Scientist: What is the target, and where does the binder sit on it?

Colleague: It is an oxidoreductase, or possibly one domain of it. The binder, a nanobody, is modelled against a site made of a helix, strands and neighbouring loops.

Scientist: Here is the target sequence: MTNGTRLKILSTSEHLADEVENATLLPNDADPTTLADRIETIARIDLHFPDFTDGRAYSQAYLLRRRLGFKGDLRATGDVLIDQLVQMQRTGFSSAVLKDGVDPADAKRQFERFPGYYQADAEKTNEKPEPT

And the starting nanobody: QVQLVESGGGSVQAGGSLRLSCAASGYTISNYVFAWFRQAPGKGDERVAVIRVRLGETNYADSVKGRFTISQDNAKNTVYLQMNSLKPEDTALYYCASAPETRISRSGYNWGQGTQVTVSS

The predicted pose of the binder on its target:
């Protein structure tokens, strides 16, 4: 039995203001295993969706969480839509930056109404979501 | 050793425009993140615009969205900030900063010296 892992939803302005020491942008065509030497020191990894249909960032996220054991903030950037947030959370993202023009408060309301994640919270367990 | 030199600041009346330049030397900008910061009297630093040069991806603070545009010219190794519809509250010391895209850390930024922008009523 799993419970939902919260996905922090940000506007582009909130993302800009969210300064952390030691963030890494990993381009969509880059091999995440190149981060292995310093994976434990990175506070946030920003992955990039050049188009919402591009699956490479999902593959990168899976490798970072499952193979490299990255525990920090894994953030989705680029062409990020509300309809993708559930898949992003299931893949291992911990935050997502919505495209300009999408209201983060509205996105949070819509995301929180997705049935799969509220079912996990109702059981009051704090297990990680299954990878997809 | 990397070096950033800002230019283009000055005084302008409200509603006016200015274009700031941040010329980089000692490296090529292509795999760097650039940011424009401003510091107004009595306020802390504000990061107003960011560009990820390789991706061309930009982000803006809400206070400047629609009025400011960050851009790049890789041939001139320069990053720009086009500031339109300027307001008195935009008065500040503006400065640019850069970091490698693979290690974005405020403590590791290369900073320019800054250029003053003054917007009068």
């Amino acid at each position: 039995m799993t419970n939902g892992t919260r996905l922090k939803i940000l506007s582009t302005s909130e993302h800009l203001a969210d300064e952390v020491e030691n963030a890494t942008l990993l381009p969509n065509d880059a091999d995440p295993t190149t981060l292995a030497d310093r994976i434990e020191t990175i506070a946030r990894i920003d992955l990039h969706f050049p188009d919402f249909t591009d699956g490479r960032a999902y593959s990168q996220a899976y490798l970072l969480r499952r193979r490299l054991g990255f525990k920090g903030d894994l953030r989705a950037t680029g062409d990020v839509l509300i309809d993708q947030l559930v898949q992003m959370q299931r893949t291992g993202f911990s935050s997502a930056v919505l495209k300009d023009g999408v209201d983060p408060a509205d996105a949070k309301r819509q995301f929180e109404r997705f049935p799969g994640y509220y079912q996990a919270d109702a059981e009051k367990t704090n297990e990680k979501p299954e990878p997809t | 050793q990397v070096q950033l030199v800002e230019s283009g600041g000055g005084s302008v009346q409200a509603g006016g425009s200015l274009r700031l330049s941040c010329a980089a030397s000692g490296y090529t900008i292509s795999n760097y993140v650039f940011a424009w910061f401003r510091q107004a009297p009595g306020k802390g630093d504000e990061r107003v615009a960011v560009i990820r040069v390789r991706l061309g991806e930009t982000n803006y603070a809400d206070s400047v969205k629609g009025r400011f545009t960050i851009s790049q010219d890789n041939a001139k190794n320069t990053v720009y900030l086009q500031m339109n519809s300027l307001k008195p509250e935009d008065t500040a010391l503006y400065y640019c900063a850069s970091a490698p895209e693979t290690r974005i850390s405020r403590s590791g930024y290369n900073w320019g010296q800054g250029t003053q922008v003054t917007v009068s009523s």

How should I read the comparisons?

Colleague: All structures and outcomes are computed, not measured. Each step mutates the reference, meaning the best nanobody so far, and is compared with it. Numbering runs sequentially along each chain, not by an antibody scheme.

Scientist: Start with R54A in CDR2. The arginine rests against target P27 and forms a salt bridge with target D29. Is predicted binding stronger or weaker?

Colleague: Much weaker, so R54 stays. The variant has no reliable placement on the target, probably because alanine supplies neither the charge nor the reach.

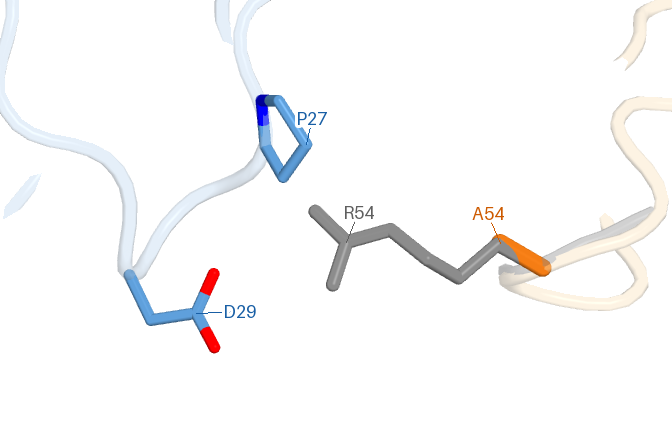
R54A laid onto the reference pose near target P27 and D29, with the old side chain gray, the new one orange and target residues blue. These views use one predicted model apiece and draw its polar contacts as dashes; only those that persist from model to model count as bonds in the text.

Scientist: Next, N59A with T102V. N59 in CDR2 touches target L16, while the backbone of T102 in CDR3 hydrogen-bonds to target T24 and R38. Improvement or liability?

Colleague: A large predicted liability, and both are dropped. The binding pose becomes uncertain. Each mutation removes a polar group, but this step cannot separate their effects.

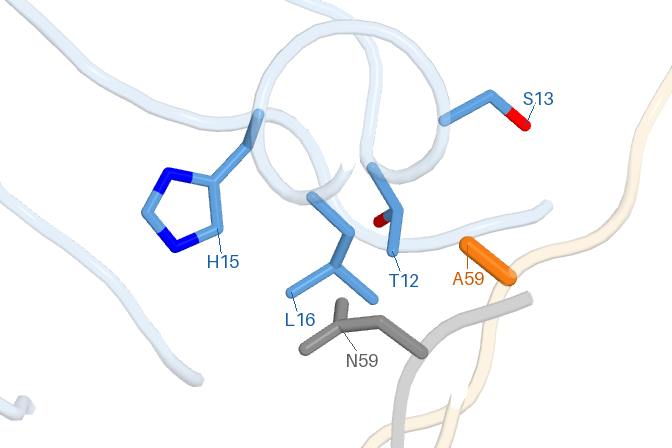
N59A with target T12, S13, H15 and L16.

Scientist: How does L55V with G108N rank? L55 in CDR2 lies against target L25 and H48, and G108 in CDR3 has no consistent target contact.

Colleague: Above the reference in predicted binding, so both carry forward. V55 touches target H48, and N108 still makes no lasting contact. The contacts don't explain the gain, and neither mutation can be credited alone.

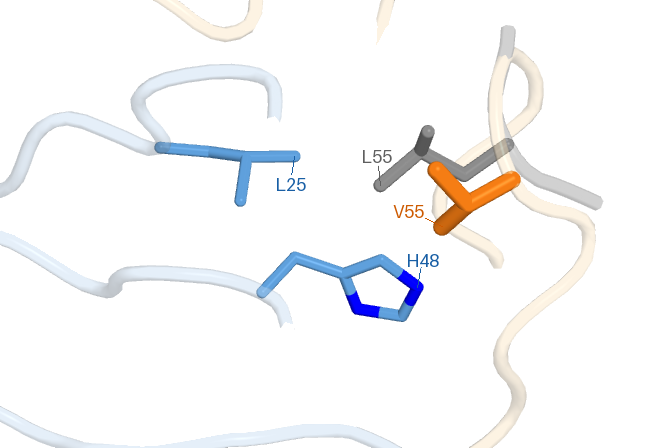
L55V with target L25 and H48.

Scientist: R106 in CDR3 forms a salt bridge with target E19. Is the nanobody expected to bind better with R106D?

Colleague: No, far worse, and R106 is retained. No convincing complex emerges. Reversing the charge likely turns attraction to that glutamate into repulsion.

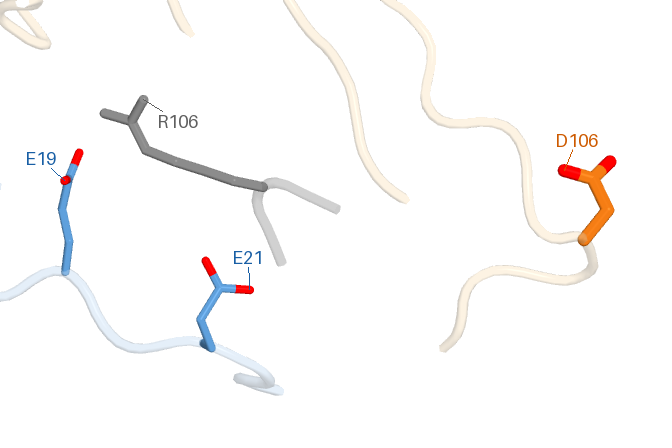
R106D laid onto the reference pose near target E19 and E21.

Scientist: R52 in CDR2 touches target L25 and D46, forming a salt bridge with the latter. Give me a call on R52Q: keep, cut, or indifferent?

Colleague: Indifferent; predicted binding is flat, and the reference stands. Q52 keeps the contact with target L25 without the salt bridge, which suggests that this charge pair is dispensable.

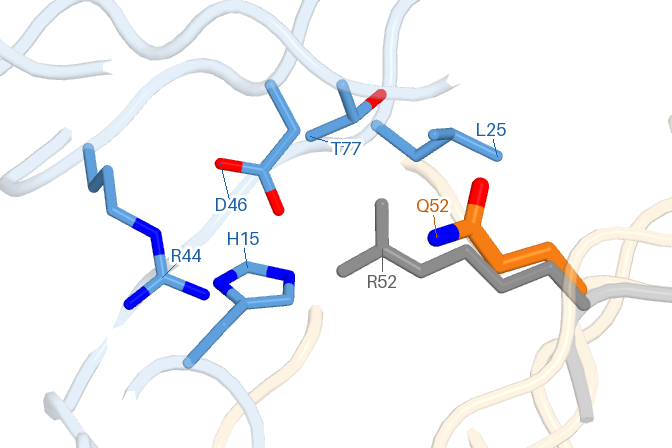
R52Q with target H15, L25, R44, D46 and T77.

Scientist: If R52S were the only difference, replacing that same arginine against target L25 and D46, would binding remain the same?

Colleague: No, it is predicted to fall sharply, so serine is rejected. The pose is no longer well defined. Since glutamine is tolerated without a charge, serine is probably just too short to cover target L25.

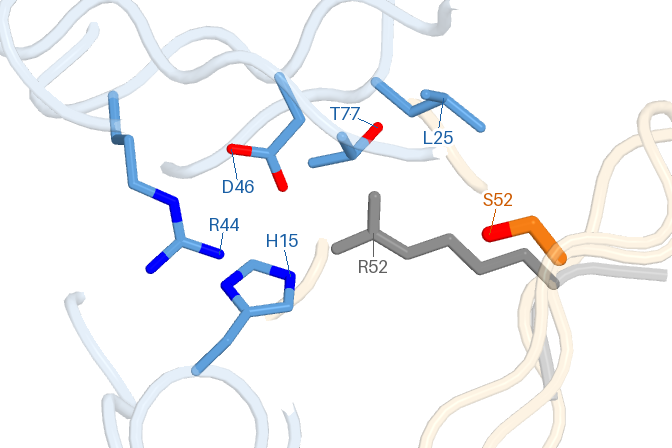
R52S with target H15, L25, R44, D46 and T77.

Scientist: R106Y replaces the CDR3 arginine paired with target E19 by an aromatic residue. Pick the word: stronger or weaker?

Colleague: Far weaker in the prediction, so arginine stays. This variant also lacks a dependable pose. With both a neutral and an acidic replacement failing, the positive charge itself seems important.

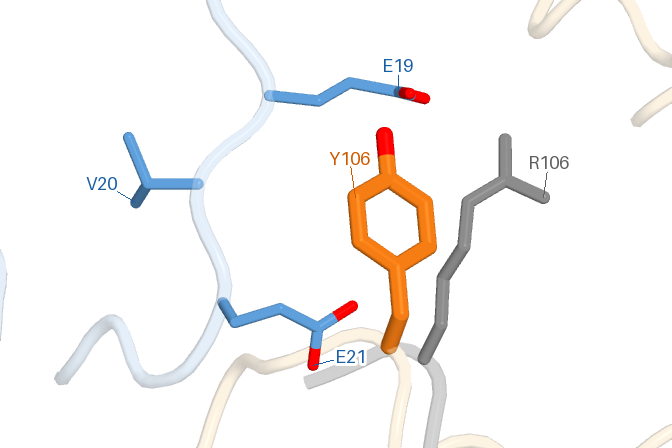
R106Y laid onto the reference pose near target E19, V20 and E21.

Scientist: R103 in CDR3 lies against target R38, close to its positive charge. Does R103F improve binding, or is it a liability?

Colleague: It improves predicted binding and joins the reference. F103 settles against target N22, although binder S105 loses a hydrogen bond to that residue's backbone. Relief of charge repulsion and the ring's packing plausibly outweigh that loss.

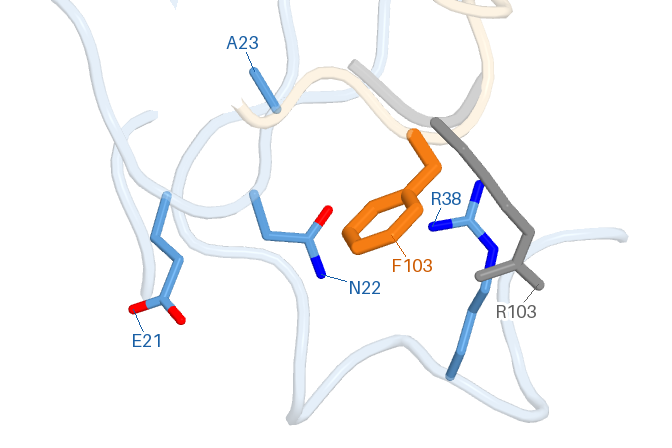
R103F with target E21, N22, A23 and R38.

Scientist: S105 in CDR3 hydrogen-bonds to the backbone of target E21. Where does S105E rank?

Colleague: Below the reference in computed binding, so serine remains. E105 puts a negative charge near target E21. That repulsion probably costs more than is recovered by a new backbone hydrogen bond between binder R106 and the same glutamate.

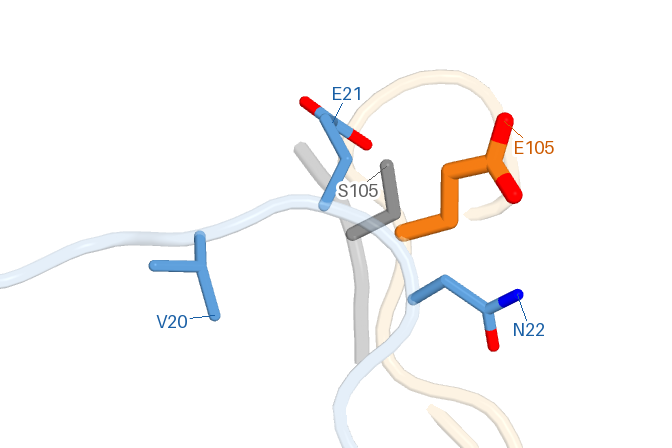
S105E with target V20, E21 and N22.

Scientist: Back to T102 in CDR3, whose backbone bonds to target T24 and R38. Is binding better with T102Y?

Colleague: No, it is predicted to be much worse, and threonine is kept. The variant cannot be placed with confidence. Tyrosine has the same backbone groups, but its bulk may push the loop out of bonding position.

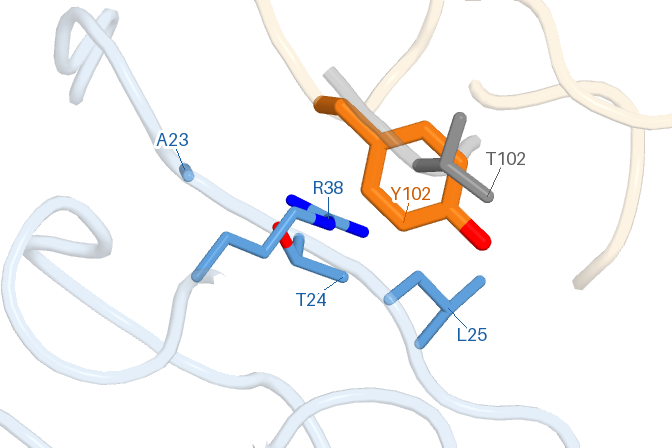
T102Y with target A23, T24, L25 and R38.

Scientist: F103 in CDR3 now leans on target N22. Keep, cut, or indifferent for F103S?

Colleague: Cut; modelled binding worsens greatly. S103 only grazes target A23, and binder E57 loses a hydrogen bond to the backbone of target G78. Serine is uncharged too, so removing repulsion is apparently not enough: this position seems to need bulk for packing.

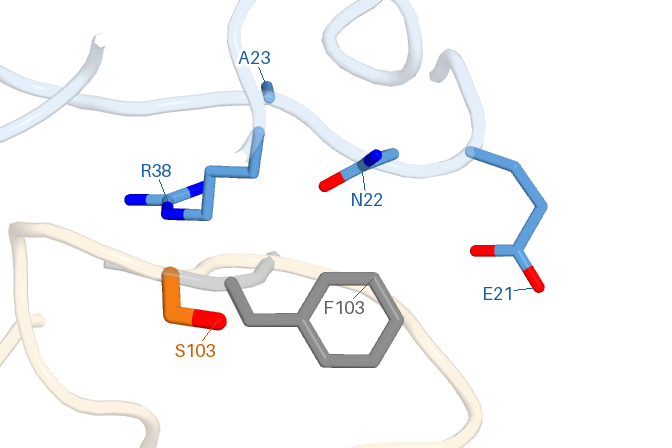
F103S with target E21, N22, A23 and R38.

Scientist: In the current reference, R52 in CDR2 touches target L25 and hydrogen-bonds to the backbone of target L26. With R52Y alone, would binding stay the same?

Colleague: No, it is predicted to increase, making this the new reference. Y52 still contacts target L25. Binder V55 gains packing against target P27, and binder E57 gains a hydrogen bond to target H48, while binder V33 and I104 lose contact with target L25. Tyrosine, like arginine and glutamine, reaches that leucine, and its advantage may lie in how the rest of CDR2 settles around the ring.

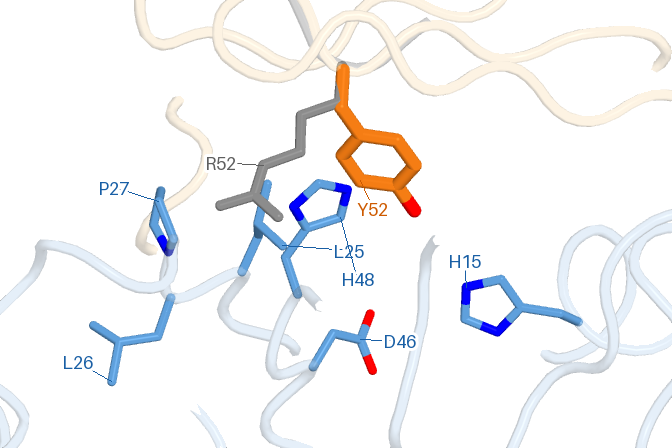
R52Y with target H15, L25, L26, P27, D46 and H48.

Scientist: E101 in CDR3 sits against target L25, and their backbones share a hydrogen bond. Stronger or weaker with E101L?

Colleague: Stronger, as predicted binding goes, and it carries forward. L101 makes the same contacts, so they don't reveal the cause. A nonpolar side chain may simply suit the target's leucine better than a charged one does.

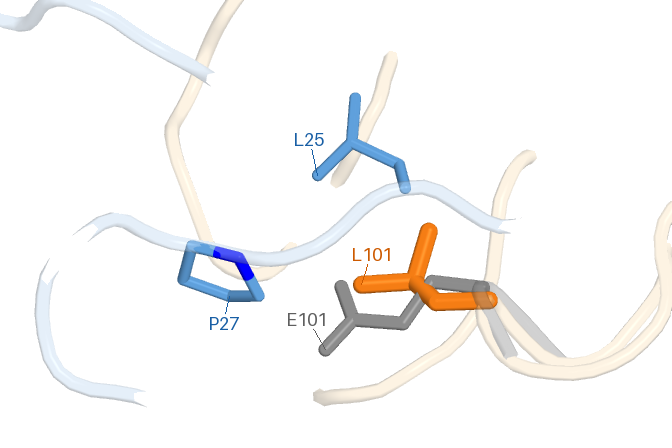
E101L with target L25 and P27.

Scientist: I104 in CDR3 touches target A23 and pairs with it backbone to backbone. Is I104L an improvement or a liability?

Colleague: A predicted liability, so isoleucine stays. L104 keeps both interactions and also touches target T24, but binder V55 loses the contact it has with target L25 in the reference. The different branching may shift the fit elsewhere, so an added contact need not be a gain.

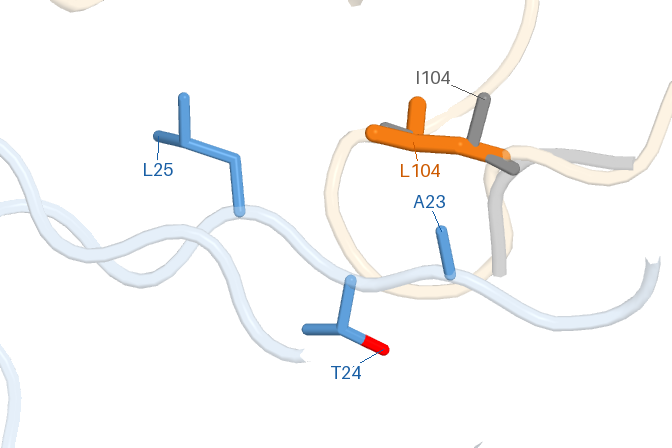
I104L with target A23, T24 and L25.

Scientist: F103Y adds a hydroxyl to the CDR3 ring resting on target N22. How does it rank?

Colleague: Level with the reference in predicted binding, so F103 remains. Y103 also rests on target N22, suggesting that the ring does the work and the hydroxyl adds little.

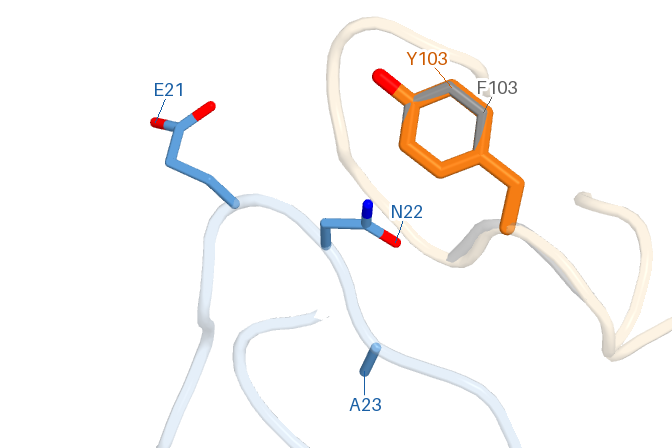
F103Y with target E21, N22 and A23.

Scientist: Which design is best overall?

Colleague: The one carrying R52Y, L55V, E101L, R103F and G108N. Its predicted binding is far better than the starting nanobody's, and its interface is modelled with confidence.

Its sequence is: QVQLVESGGGSVQAGGSLRLSCAASGYTISNYVFAWFRQAPGKGDERVAVIYVRVGETNYADSVKGRFTISQDNAKNTVYLQMNSLKPEDTALYYCASAPLTFISRSNYNWGQGTQVTVSS

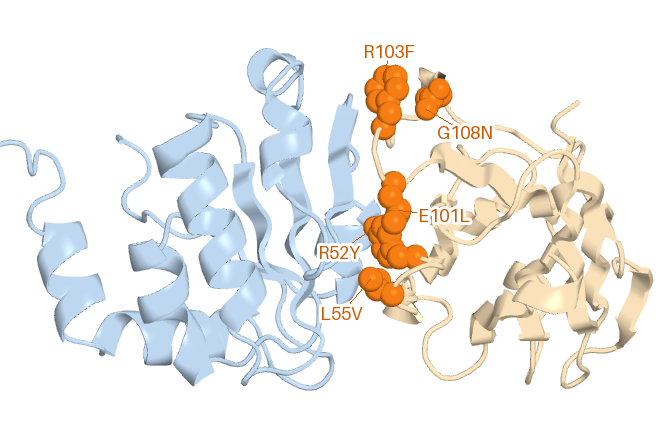
The whole final complex, with the target pale blue, the binder pale orange and the side chains that differ from the start as orange spheres.

Scientist: So what does this target want from a binder?

Colleague: The predictions favor a CDR3 that lies along the target's strand, with binder L101 and I104 bonding backbone to backbone with target L25 and A23. Between them, they favor threonine at binder position 102 and an aromatic ring at 103 against target N22. Target L25 is best covered by uncharged side chains, here binder Y52, V55 and L101.

They also favor arginines at binder positions 54 and 106, facing target D29 and E19. Other contacts appear in the model but are not tested individually: binder R47, V50 and N59 surround target L16, with R47 also pairing with target E19. Binder E57 bonds to target H48, binder D62 to target S13, and binder K65 to target T12 and D100.

On the binder, the predictions argue against removing either of those two arginines, placing acids at 105 or 106, shrinking 52 or 103 to serine, putting a bulky ring at 102, or swapping isoleucine for leucine at 104.